# Changing a nanobody against a bacterial DUF1569 domain-containing protein

Target, DUF1569 domain-containing protein: MTLDLPTLNKLNNYIPRCSVRNEKVSKWTVGMQIEHCLLGTRGICSALVKSKPNAGKIKKGFLRRIIFLTGTIPRGRGKSPDAALPNEQTTESELRELLAEASLSAQKAAESDCDCWWKHFAFGVMKRDEALRFVEIHNKHHLKIISDILSHN

Starting nanobody, numbered sequentially along the chain: QVQLQESGGGLVQPGGSLRLSCAASGSIYGLGTMGWYRQDPGKGRELVALISRSGSTNYAGSVKGRFTISRDNAKNTVYLEMSSLKPEDTAVYYCNALYRTPDGLVFEFWGQGTQVTVSS

Modelled complex:
Amino acid sequence: MTLDLPTLNKLNNYIPRCSVRNEKVSKWTVGMQIEHCLLGTRGICSALVKSKPNAGKIKKGFLRRIIFLTGTIPRGRGKSPDAALPNEQTTESELRELLAEASLSAQKAAESDCDCWWKHFAFGVMKRDEALRFVEIHNKHHLKIISDILSHN
Amino acid sequence: QVQLQESGGGLVQPGGSLRLSCAASGSIYGLGTMGWYRQDPGKGRELVALISRSGSTNYAGSVKGRFTISRDNAKNTVYLEMSSLKPEDTAVYYCNALYRTPDGLVFEFWGQGTQVTVSS
């Protein structure tokens, strides 16, 4: 699979506005939205690289099918894992370092075996290409939240 | 502190090639990931390419296969070899370097930028 994670560049463009907050839209600042996405991207891609490839069949639930068909995640559904919780104090430079780490991890994941996998706590096992698409879907969800935060400030 | 000096920009025809260089000087022993960003007028800086201290790389999808990032740790210099240049590659290109202190602080350094113009 050719890696193309355009959401990483979109997230990068918002880093200078990381301190912006609008609690009518989200309890998180723009920077916290970015950090959450980057922690998730790095975590998923690291898990793909560390996995032992498995060509077995994967059972897909109804909600998972809807998310992949629509390319969207409903707002207010689900709980972030502790490893992806952002810190209010993260600076622009720290966000840019995390972006670099996430981007490099994504490249390693794209170079991994296509049967490498990652397990989502709610949606089950995703093979490499599906997991990378989920990263994009997840990041687009938060980019829309960022856009809403910024459109009313 | 770290200073970054870019060179190699200029005017080139579509399909042409350029090689950008970025020499790092100063307190360079802590430098980690280096890279290139580019900026169109009125827009934010777009990630173009990254290279880790160990040589691992990443490229934006729009430049993959056409651009190559490399670094010479002995000369403390990072390069961007640009081929098959397109008008949409026209931008100011900035060198970026990241430094993490032993106690976990992250510092970021930017070059002054070098103009690349791709026009017939």

All structures and outcomes here are computed rather than measured, with each effect judged by how a mutant's modelled interface scores against that of the parent sequence, the best design so far.

## R100->S

What happens when the binder's CDR3 arginine becomes serine?

Prediction: The mutant is inferior by the score. R100 forms a salt bridge with target E97, which short, neutral serine cannot replace, and the mutant has no reliable placement. The change is dropped.

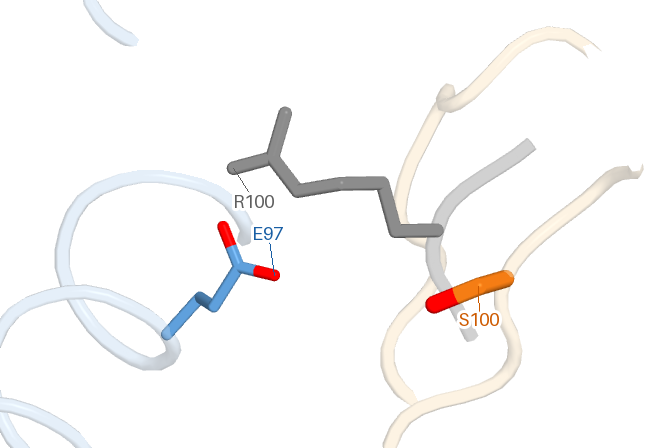
R100->S near target E97, overlaid on the parent's pose, with the old side chain gray, the new one orange and target residues blue. Throughout, dashed lines are the polar contacts of just the one model drawn; the text goes by what most predictions agree on, which may be fewer bonds.

## R100->V and E108->Y

How does the binder fare with two CDR3 charges removed?

Prediction: The pair is expected to hurt. In the parent sequence, R100 pairs with target E97, while E108 lies against target S93 and forms a salt bridge with R96. Neutral replacements can make neither bridge, and the modelled pose becomes uncertain. Neither change is kept.

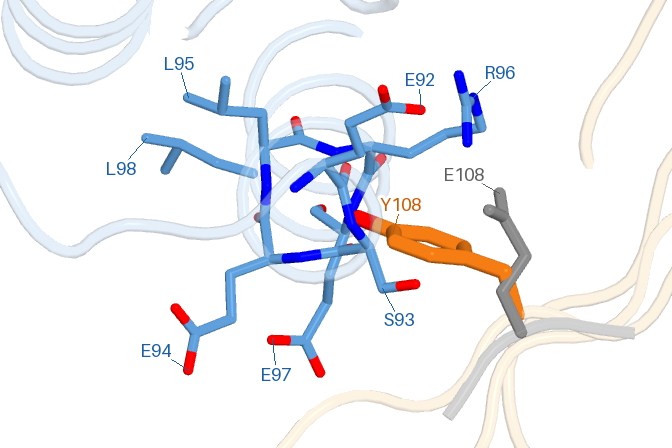
E108->Y overlaid on the parent's pose, near target S93, R96 and E97.

## E108->L

Can leucine stand in for the binder's E108?

Prediction: By the score, leucine is inferior, so E108 stays. Leucine is similar in size but has no charge to offer target R96, and no dependable pose emerges. This suggests that bulk alone is insufficient here.

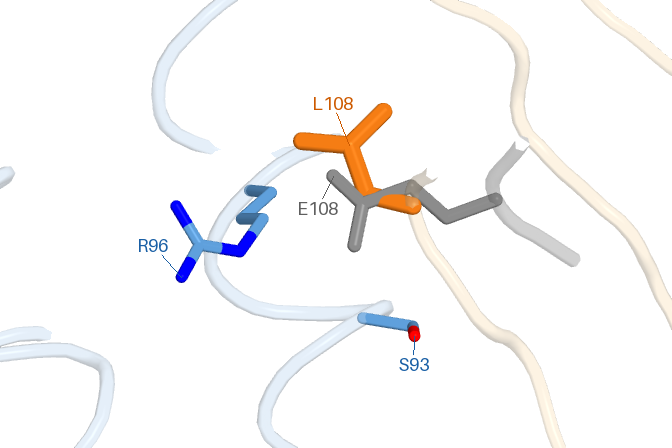
E108->L beside target S93 and R96.

## S56->T and E108->V

What follows from branched side chains in the binder's CDR2 and CDR3?

Prediction: These changes are expected to hurt and are discarded. S56 only grazes target L104 and K108, whereas binder E108 holds a salt bridge to R96. The mutant cannot be placed reliably. Losing that charge is a plausible cause, though threonine's share is unknown.

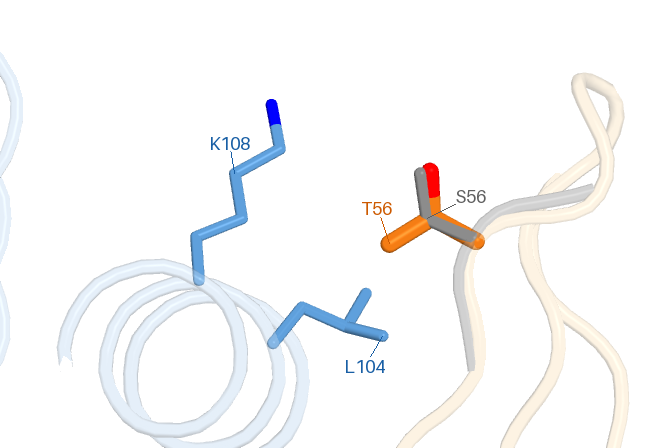
S56->T overlaid on the parent's pose, near target L104 and K108.

## N58->E and L98->D

What do acids at these binder positions do?

Prediction: The mutant scores as inferior, and the parent sequence stands. N58 in CDR2 hydrogen-bonds to the backbone of target S103, and L98 in CDR3 rests against target E97. The new pose is uncertain, but aspartate beside E97 could bring like charges together.

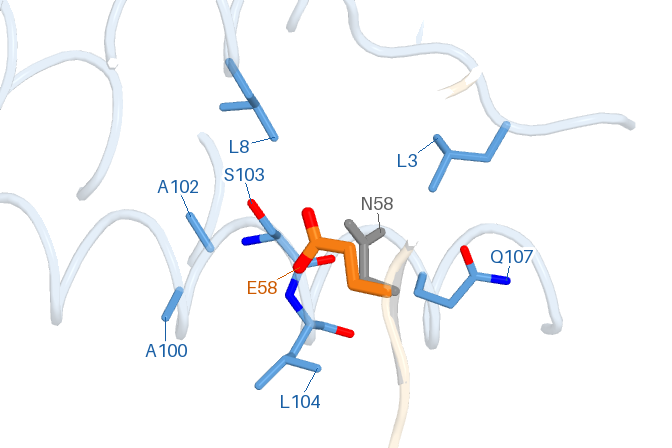
N58->E overlaid on the parent's pose, near target L8, S103, L104 and Q107.

## S56->D and V106->K

What if the binder gains an acid in CDR2 and a base in CDR3?

Prediction: The pair is expected to help, and the mutant becomes the parent sequence. Where S56 only brushed target K108, D56 lies against it and forms a salt bridge. K106 loses valine's contact with target S93, keeps E94 and E97, and adds a bridge to E97. Both complement nearby charges, so either could contribute.

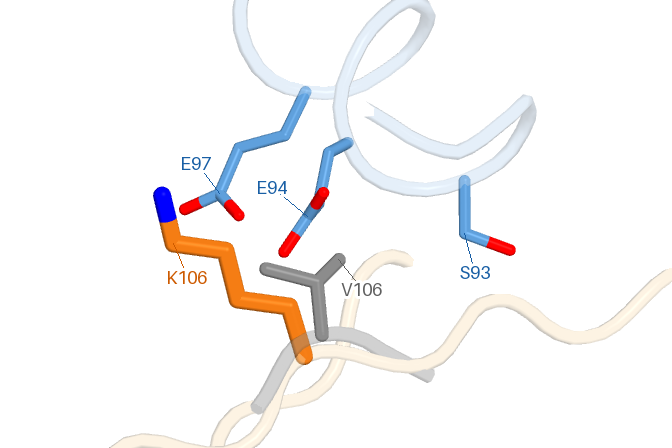
V106->K beside target S93, E94 and E97.

## T33->D

How does aspartate fare in the binder's CDR1?

Prediction: It is far inferior by the score, and T33 stays. Threonine lightly touches target A100 and L104, while the mutant has no trustworthy pose. A charge beside these nonpolar residues may shed water without gaining a partner.

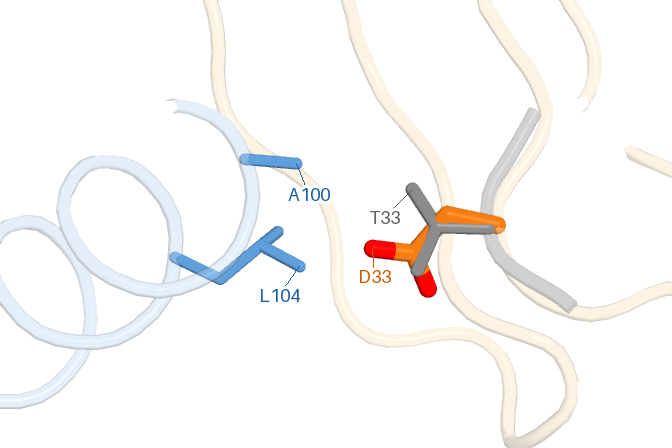
T33->D overlaid on the parent's pose, near target A100 and L104.

## L98->F and K106->V

What comes of an aromatic ring in the binder's CDR3, with valine restored nearby?

Prediction: This mutant is far superior by the score and becomes the parent sequence. L98 contacts target E97, whereas F98 reaches both R96 and E97, plausibly lying along their carbon stems. V106 still touches target E94 and E97 but gives up lysine's salt bridge, and framework L47 loses its backbone hydrogen bond to target N9. The ring's wider reach may explain the gain, though it is not tested alone.

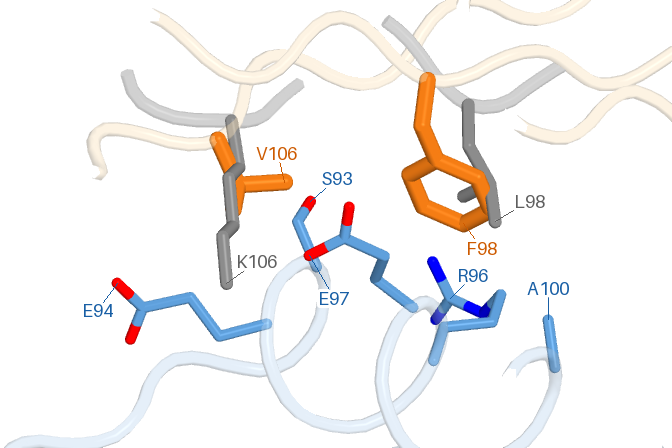
L98->F and K106->V beside target S93, E94, R96, E97 and A100.

## L50->T and D56->G

What is the effect of shrinking two of the binder's CDR2 side chains?

Prediction: Together they are expected to hurt greatly, and both are dropped. L50 sits against target A100 and L104, which threonine hardly reaches. G56 loses the salt bridge to target K108 and only skims L104. The pose shifts, and binder N58 loses its hydrogen bond to S103. Both nonpolar contact and charge pairing may matter.

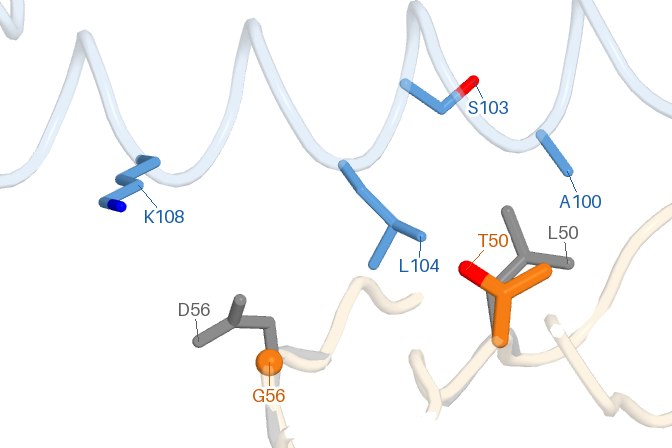
L50->T and D56->G near target A100, S103, L104 and K108.

## R100->K

Does it matter which base occupies binder position 100?

Prediction: The score is essentially unchanged, so R100 remains. Arginine forms a salt bridge with target E97, and lysine forms one with E101 instead. Given the serine result, this acidic stretch seems to want a long, positive side chain, with some freedom in its partner.

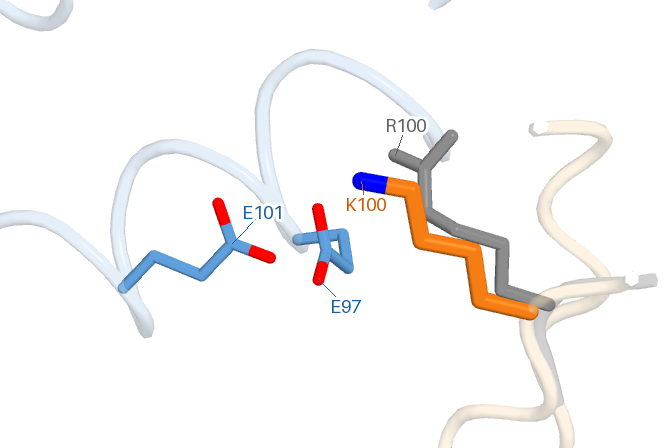
R100->K beside target E97 and E101.

## S52->Q

What does glutamine do in place of this CDR2 serine in the binder?

Prediction: A large penalty is expected, and S52 is retained. Serine makes only glancing contact with target L104, and the mutant has no dependable pose. A longer side chain may crowd the site, but the contacts do not establish why.

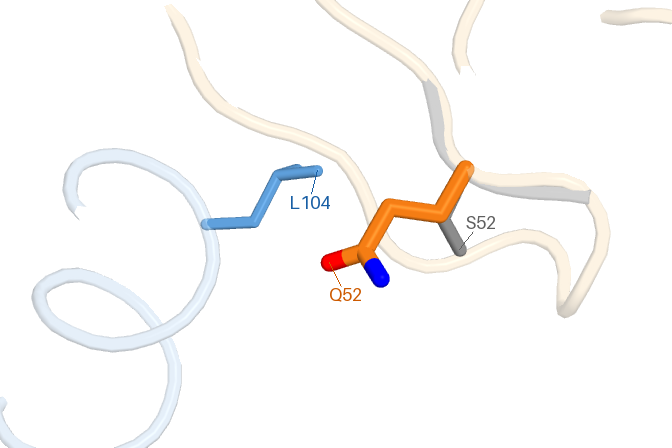
S52->Q overlaid on the parent's pose, near target L104.

## N58->F

What happens when the binder's CDR2 asparagine becomes phenylalanine?

Prediction: The change is expected to help and enters the parent sequence. N58 touches target S103 and Q107 and hydrogen-bonds to the S103 backbone. F58 gives up that bond and settles against target L8, S103 and L104, while binder L47 regains its backbone bond to N9. Covering the leucines appears to be worth more than the lost polar contact.

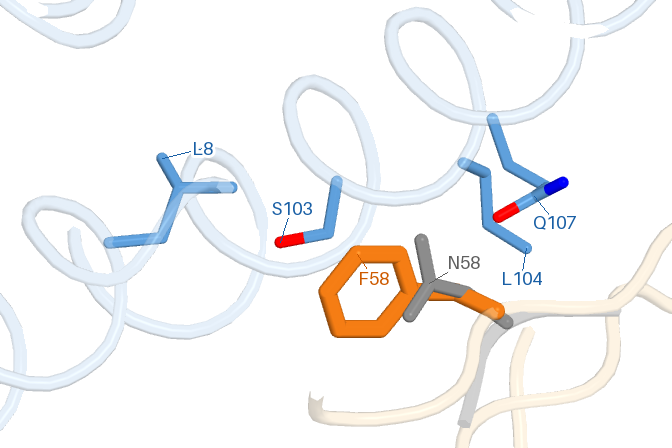
N58->F beside target L8, S103, L104 and Q107.

## S52->M and D56->E

How do longer side chains at these binder CDR2 positions fare?

Prediction: The mutant is inferior by the score and is set aside. M52 presses on target L104, which serine only grazes, and E56 also reaches L104 while keeping the bridge to K108. Binder T57 and Y59 gain backbone hydrogen bonds to target Q107, and binder K64 swaps its Q107 bond for a salt bridge with E111. However, binder L50 loses L104 and L47 loses its bond to N9. The new contacts may be displacing more useful ones.

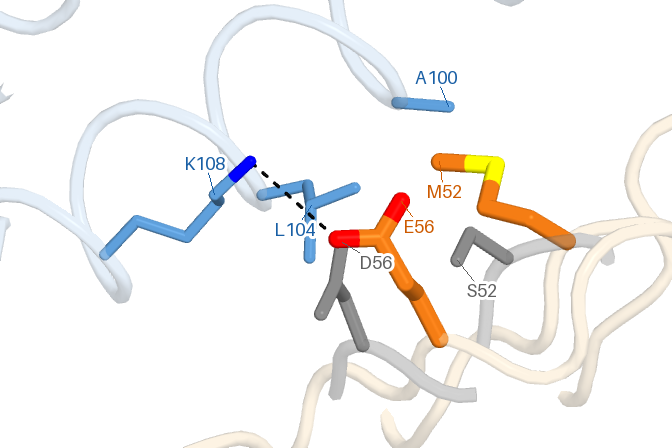
S52->M and D56->E near target A100, L104 and K108.

## F58->H and F98->A

What if both of these binder phenylalanines are replaced?

Prediction: The result is far inferior by the score, so both rings stay. H58 keeps target S103 but loses L8 and L104, while A98 loses R96 and scarcely reaches E97. Binder R100 gains a bridge to E101, but L47 and K64 lose their hydrogen bonds to N9 and Q107. Reduced nonpolar coverage is a likely cause, though the two changes cannot be separated.

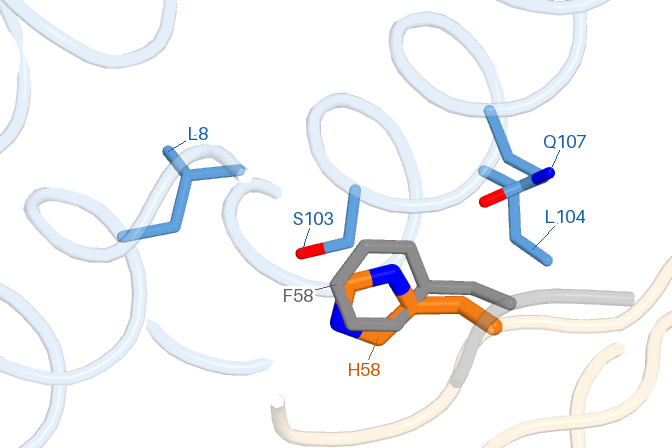
F58->H beside target L8, S103, L104 and Q107.

## E108->Y

How does tyrosine alone fare at binder position 108 in the current parent sequence?

Prediction: It is expected to hurt greatly, and E108 is kept. Y108 still lies against target S93 and R96 but lacks glutamate's hydrogen bond to S93 and salt bridge to R96. Framework Y37 and W110 also lose R96, and new contacts from binder F98 to A100 and V106 to S93 do not compensate. The acid may hold R96 where the surrounding rings can reach it.

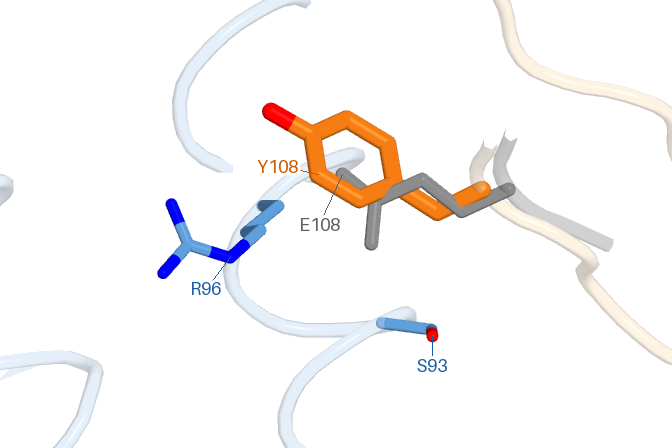
E108->Y beside target S93 and R96.

## S52->D and F98->I

What follows from aspartate in the binder's CDR2 and isoleucine in its CDR3?

Prediction: The score is about level, and the parent sequence stands. D52 meets target L104 more fully than serine does, I98 keeps phenylalanine's contacts with R96 and E97, and binder V106 gains S93. Position 98 may not need a ring, although opposing effects could be cancelling.

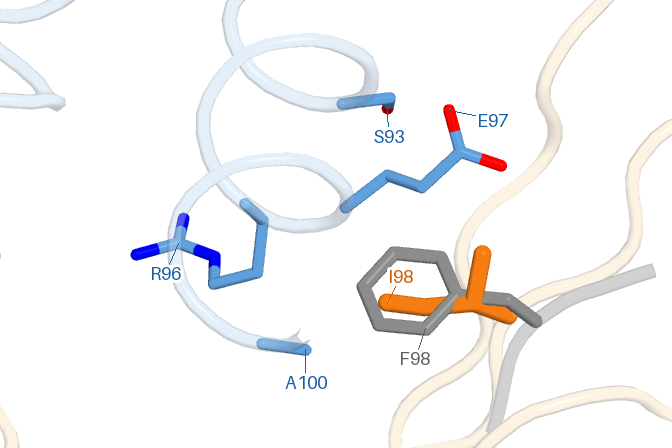
F98->I beside target S93, R96, E97 and A100.

## The final design

The best design carries S56->D, N58->F and L98->F. It is far superior to the start by the score, and its interface is predicted with confidence.

Final sequence: QVQLQESGGGLVQPGGSLRLSCAASGSIYGLGTMGWYRQDPGKGRELVALISRSGDTFYAGSVKGRFTISRDNAKNTVYLEMSSLKPEDTAVYYCNAFYRTPDGLVFEFWGQGTQVTVSS

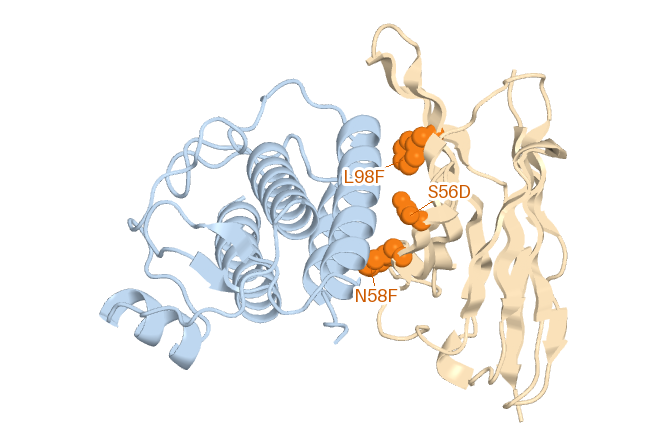
The final complex, with the target pale blue, the binder pale orange and side chains that differ from the start as orange spheres.

## What this target wants from a binder

The predictions favor matched charges along the target's helical face: glutamate at binder position 108 for R96, arginine or lysine at 100 for E97 or E101, and probably aspartate at 56 for K108.

They also favor nonpolar coverage. Binder F58 covers target L8 and L104, L50 meets A100 and L104, and phenylalanine or perhaps isoleucine at 98 spans R96 and E97. V106 rests on target E94 and E97 and appears not to need a charge. In the binder's framework, Y37 and W110 contact R96, while R45, L47 and K64 hydrogen-bond to N12, N9 and Q107, respectively.

The predictions argue against neutral residues at binder positions 100 and 108, aspartate at 33 and glutamine at 52. Less certainly, since the evidence comes from paired changes, they disfavor methionine at 52, smaller side chains at 50 and 98, and glutamate or histidine at 58.